# Substitutions in a helical minibinder against ribosomal protein bL12

The target was bL12, a protein of the bacterial large ribosomal subunit that helps recruit translation factors. Its site comprised two mostly helical patches: a largely hydrophobic stretch near the N terminus, and a more charged surface further along the chain.

Target sequence: MNKEQILEAIKAMTVLELNDLVKAIEEEFGVTAAAPVVAGGAAAAAEEKTEFDVVLASAGAEKIKVIKVVREITGLGLKEAKEVVDNAPKALKEGVSKDEAEEIKAKLEEVGASVEVK

Starting binder, 73 residues: SHELEAFLEFATEDLRFALRRDPRTVEKTIRDLAEIFADLVERDEDERAIRRAWRRFMRRVRRFRRLARLASQ

Predicted structure:
């Protein structure tokens, strides 16, 4: 088997629950790309916290899914991402915007993790 | 590659954990692991390493499916 055949076989293993003859309509492309248009604003001197740290407090019951998300968020290799999850509580990102921190938190909570934004 | 080797060690650990805790979750664990494996294979350029990792992963999948069925008896 070549690389493409192996990849197809692995992907087939992941879609058992989607075993129907009708191909599901894929997700809306351009999903978040259109949303981040920032209305330039009254960036008046609001003295509020502008940098946040995202801390993984607990992996919860879905450790494998959390590792996948952590790897996607942090860019870590698989081994390093697993170590982060195994050693929770652990900082995942430091010095990010509030919007980015809340997005990361939402992604991780979706897979059952507990996350703190500080 | 190093990522494929790390994956196989990780997969074995998590399949063993799933089997011990609740054998009914072994199939779901396999699907979750396959998602990660697909990502790693897609990014790897070494077809020999990919074929070896595929054979080793499928050996583990077959083994743990069998163990899960036996644990349900």

Binder helices 2 and 3 covered the first patch, around target I6, L7, I10 and M13. Helices 1 and 2 met the second, where target I64, I67 and L78 lay among E62, K65, K68, R71 and K82. All structures and binding outcomes here were computed, not measured. Each trial altered the working design, meaning the best binder up to that point.

## Trial 1: F to Y at position 10, W to Q at position 54

Binder F10 rested against target I64, I67, L78 and K82, while binder W54 covered target I6, A9, I10 and M13. Together, the substitutions pushed predicted binding downward and were dropped. The variant could not be placed reliably. Adding polar groups at both hydrophobic contacts was a plausible cause, although their effects could not be separated.

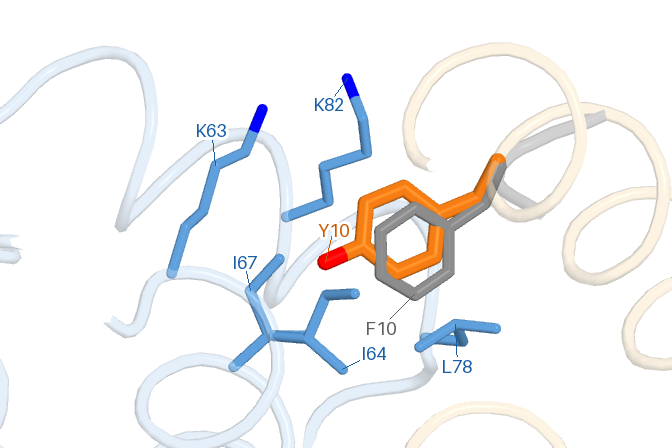
F to Y at position 10, overlaid on the earlier pose, with the old side chain gray, the new one orange, and target K63, I64, I67, L78 and K82 blue. Each close-up shows one of several predicted models, with close polar atoms joined by dashes; the discussion ignores those that don't recur across predictions.

## Trial 2: D to V at position 14

Binder D14 formed a salt bridge with target K63 and touched target I64. Introduced into the working design, valine loosened modelled binding and was not kept. No dependable binding geometry emerged. Valine cannot pair with lysine, which may have mattered in this sequence.

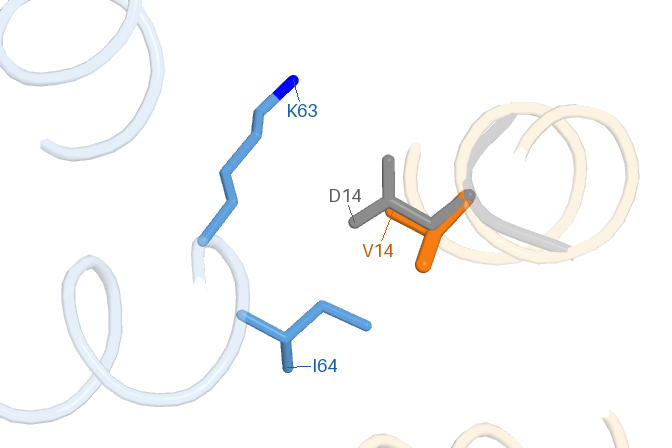
D to V at position 14, overlaid on the earlier pose beside target K63 and I64.

## Trial 3: R to E at position 51

Binder R51 lay against target I6. Under this charge reversal, computed affinity hardly moved, so arginine stayed. Glutamate still reached target I6, although binder F10 lost touch with target I64. The contact at position 51 probably used the methylene groups that both side chains offer.

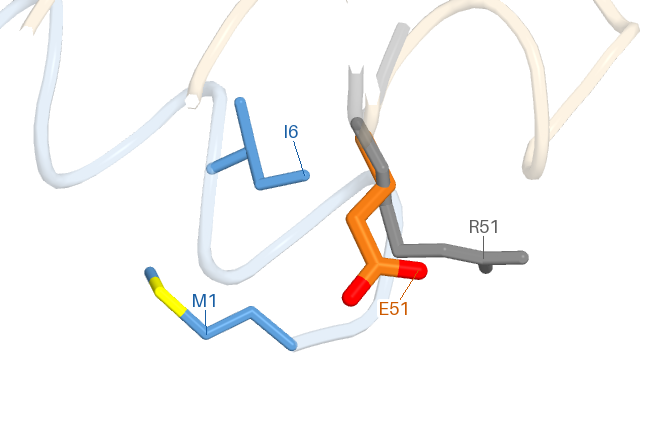
R to E at position 51, with target M1 and I6.

## Trial 4: I to F at position 36, W to F at position 54

Binder I36 touched target K68 and L78, and binder W54 spanned the N-terminal patch. The sequence containing both phenylalanines was predicted to bind more loosely and was set aside. Its placement was uncertain. Crowding at position 36 or reduced coverage at position 54 could each have contributed.

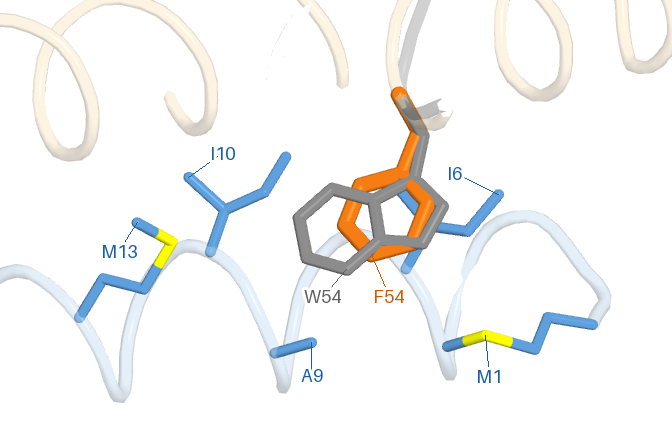
W to F at position 54, overlaid on the earlier pose beside target M1, I6, A9, I10 and M13.

## Trial 5: F to Y at position 10, F to V at position 57

Binder F10 sat among target I64, I67, L78 and K82, and binder F57 met target M13. The pair lowered predicted binding and was discarded, with no trustworthy arrangement of the complex. Both variants with tyrosine at position 10 had now fared worse, hinting at a poorly accommodated hydroxyl. Neither isolated it, however, and the smaller valine could also have cost hydrophobic contact.

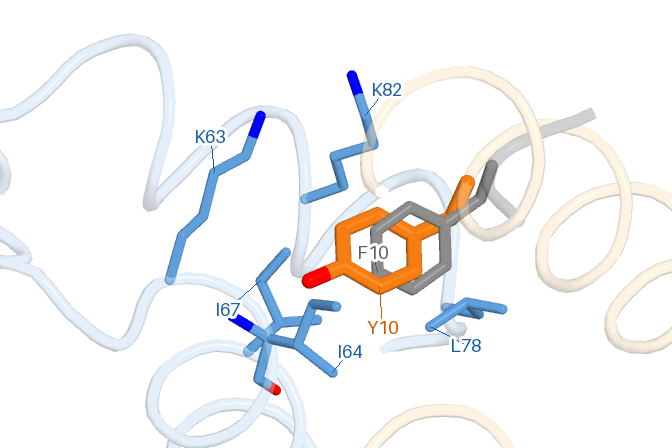
F to Y at position 10, overlaid on the earlier pose beside target K63, I64, I67, L78 and K82.

## Trial 6: E to D at position 35, R to E at position 43

Binder E35 touched target T14 and formed a salt bridge with target K68. Binder R43 stood near another positive residue, target R71. Built into the working design, the substitutions tightened computed binding, and both were carried forward.

Binder E43 now formed a salt bridge with target R71. The shorter D35 still touched target T14 and K68, while the bridge to that lysine passed to binder D39. Binder F10 lost contact with target I64. Turning a repulsion into an attraction was the likeliest benefit, though neither substitution was tested alone.

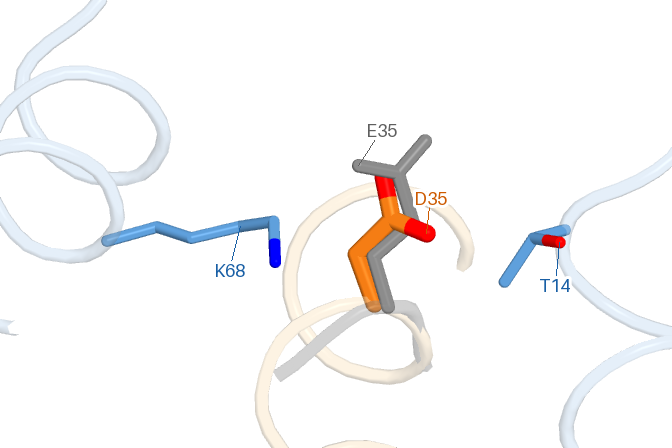
E to D at position 35, with target T14 and K68.

## Trial 7: R to M at position 60

Binder R60, in helix 3, had no persistent contact with the target. With methionine, predicted affinity probably moved downward, and arginine was retained. Methionine also stayed clear of the target. Elsewhere, binder D35 paired with target K68 and binder I36 reached target I64, while binder F10 left target L78. These mixed changes offered no clear explanation.

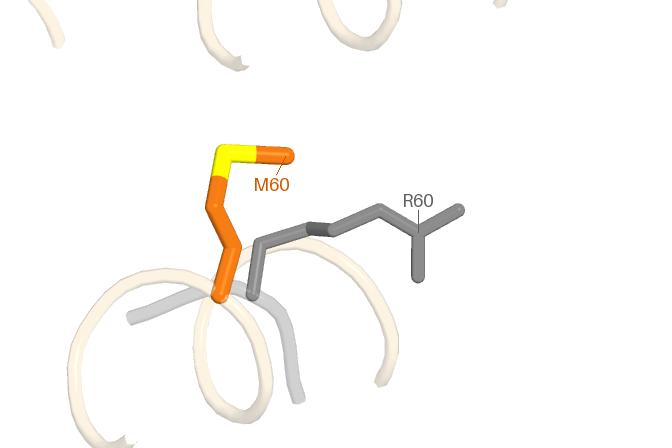
R to M at position 60, with no target residue near enough to draw.

## Trial 8: F to E at position 17, D to E at position 44

Binder F17 made no lasting target contact, and binder D44, in a loop, made a backbone hydrogen bond to target K3. The sequence containing both glutamates bound about as tightly in the model and was not adopted. Position 17 remained outside the interface and the hydrogen bond persisted, consistent with the small net effect.

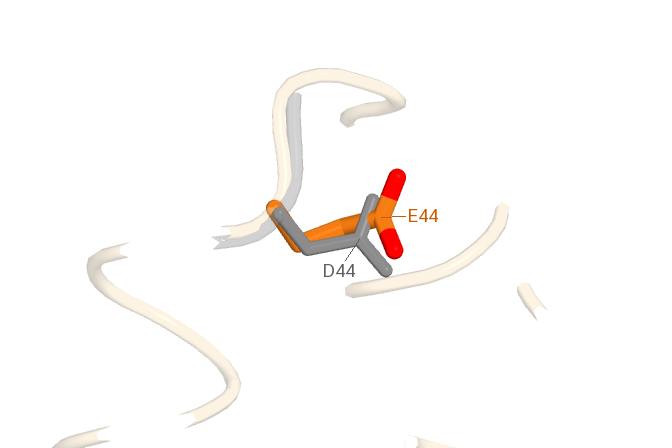
D to E at position 44, with no target residue near enough to draw.

## Trial 9: W to E at position 54

Binder W54 lay across target I6, A9, I10 and M13. Glutamate pushed expected binding downward, so tryptophan stayed. Of those partners, the new side chain reached only I6. Binder E47 also lost target K3, although binder D35 gained a salt bridge to target K68 and binder I36 met target I64. This single substitution suggested that the N-terminal patch needed a broad nonpolar surface, which a small charged group could not supply.

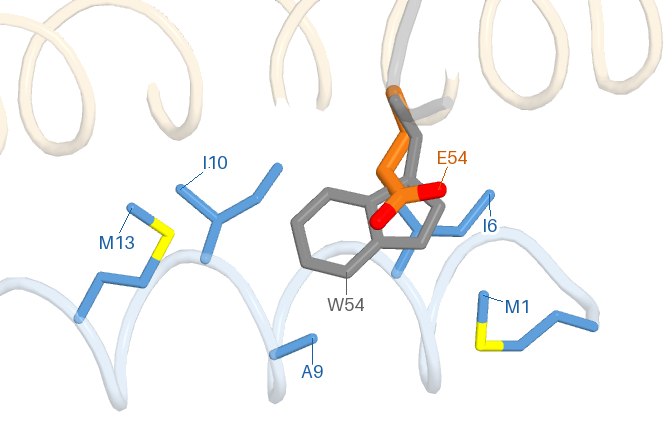
W to E at position 54, with target M1, I6, A9, I10 and M13.

## Trial 10: K to H at position 28, E to R at position 47

Binder K28 formed a salt bridge with target E62 while lying near target K65, and binder E47 touched target K3. Placed in the working design, the substitutions greatly loosened predicted binding and were rejected. The model found no convincing placement. Histidine, mostly uncharged at neutral pH, may have forfeited the salt bridge, and arginine may have repelled target K3.

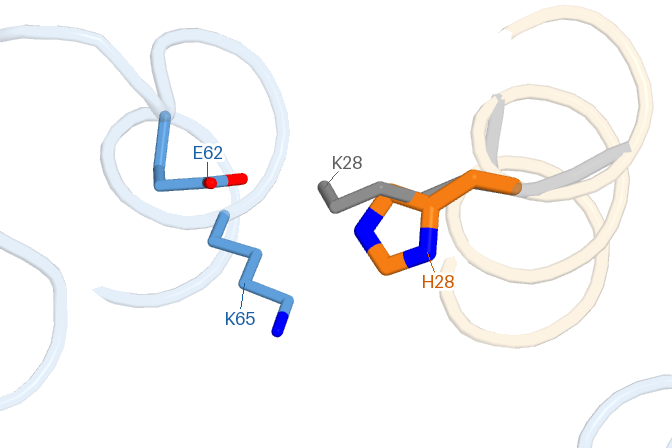
K to H at position 28, overlaid on the earlier pose beside target E62 and K65.

## Trial 11: D to V at position 14, D to A at position 35

Binder D14 by now touched target I64 without its original salt bridge, and binder D35 touched target T14 and K68. Under these substitutions, computed affinity moved upward, and both entered the working design.

The binder shifted on the target. Its V14 only grazed target R71 and L78, and its A35 met target K82. Binder E3 moved from target G77 and L78 to target E62 and I64, leaving the like-charged target E80, and binder A6 also reached I64. Valine alone had been unfavorable in trial 2. The difference might have come from the accompanying alanine, or from the aspartate no longer having a salt bridge to lose.

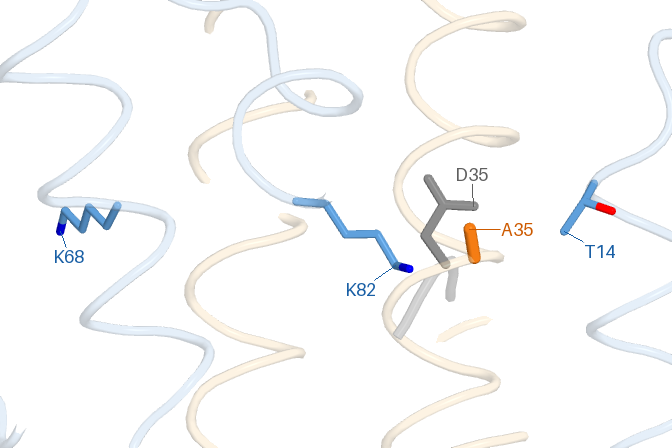
D to A at position 35, with target T14, K68 and K82.

## Trial 12: F to E at position 17

Binder F17 still had no regular partner on the target. The sequence containing glutamate was predicted to bind more tightly and became the working design. E17 had no regular partner either, so contacts did not explain the gain. A longer-range attraction to the basic patch was possible. In trial 8, the different background or the second substitution might have masked such an effect.

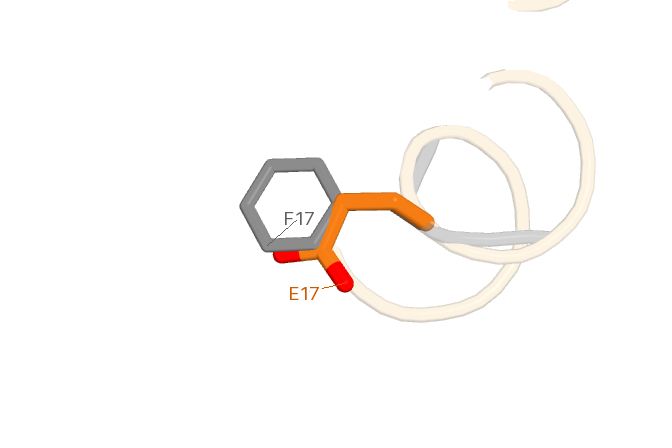
F to E at position 17, with the previous binder overlaid on the new pose and no target residue near enough to draw.

## Trial 13: R to E at position 51

Binder R51 now donated a hydrogen bond to the backbone of target M1, besides touching target I6. The substitution left predicted binding essentially where it was and was not kept. Glutamate preserved the I6 contact but lost the hydrogen bond, which therefore seemed to contribute little.

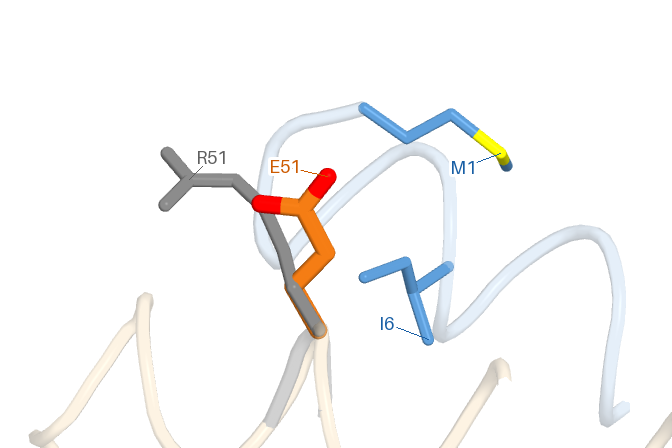
R to E at position 51, with the previous binder overlaid on the new pose beside target M1 and I6.

## Trial 14: D to F at position 44

Binder D44, between helices 2 and 3, held its backbone hydrogen bond to target K3. Engineered into the working design, phenylalanine sharply loosened modelled binding and was dropped. The hydrogen bond survived, so contacts did not account for the loss. Since glutamate had been tolerated in trial 8, an acidic side chain may have supported the loop or complemented the nearby target lysine.

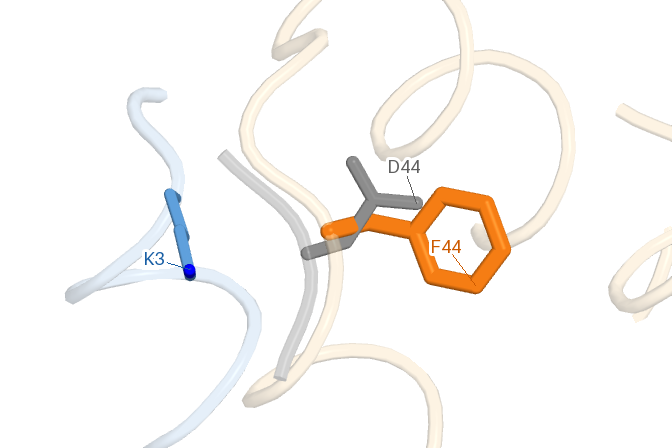
D to F at position 44, with target K3.

## Trial 15: F to W at position 57

Binder F57 leaned against target M13. With tryptophan, predicted affinity rose, and the substitution was carried forward. W57 kept that contact, while binder L33 gained target I64 and binder W54 gained target M1. The larger ring may have filled the space beside the methionine more fully and adjusted the seating of the helices.

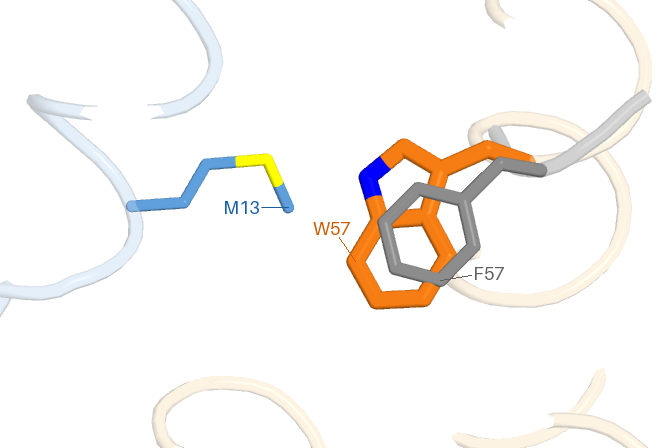
F to W at position 57, with target M13.

## Trial 16: D to I at position 32

Binder D32 touched target I64 and K65, close to the like-charged target E62. The sequence containing isoleucine was computed to bind far more loosely, and aspartate stayed. The complex had no reliable geometry. Removing an apparent repulsion may also have removed an attraction to target K65, or the branched side chain may have fitted poorly.

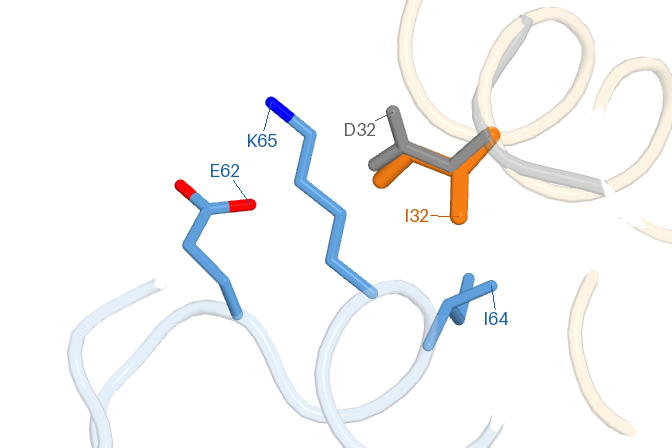
D to I at position 32, overlaid on the earlier pose beside target E62, I64 and K65.

## The resulting design and the target's preferences

The best design came from trial 15 and was predicted to bind far better than the start, with a confidently modelled interface. It carried D to V at position 14, F to E at 17, E to A at 35, R to E at 43 and F to W at 57. Binder V14 touched target I64 and binder A35 touched target K68, so their shifted contacts from trial 11 had not persisted.

Final sequence: SHELEAFLEFATEVLREALRRDPRTVEKTIRDLAAIFADLVEEDEDERAIRRAWRRWMRRVRRFRRLARLASQ

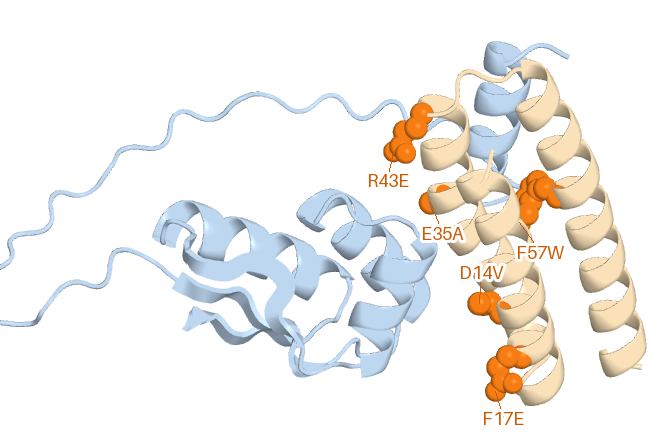
The final complex, with the target pale blue, the binder pale orange, and side chains that differ from the start as orange spheres.

At the N-terminal patch, the predictions favored broad nonpolar coverage. Binder W54 spanned target M1, I6, A9, I10 and M13. Binder W57, M58 and V61 gathered around target M13, and binder F37, A38 and V41 around target I10.

At the second patch, they favored hydrophobic contacts bordered by complementary charges. Binder F7 and F10 met target L78, and binder V14 and L33 met target I64, although the valine was favored only alongside A35 and E43. Binder K28, D39 and E43 paired with target E62, K68 and R71, respectively. Just outside the interface, glutamate suited binder position 17 in the later design, while position 51 accepted either charge against target I6.

The predictions argued against glutamate at binder position 54 and, from paired substitutions only, suggested caution with other smaller residues there, tyrosine at 10, and altered charges at 28 and 47. Among single substitutions, they most strongly disfavored hydrophobic replacements for the aspartates at binder positions 32 and 44.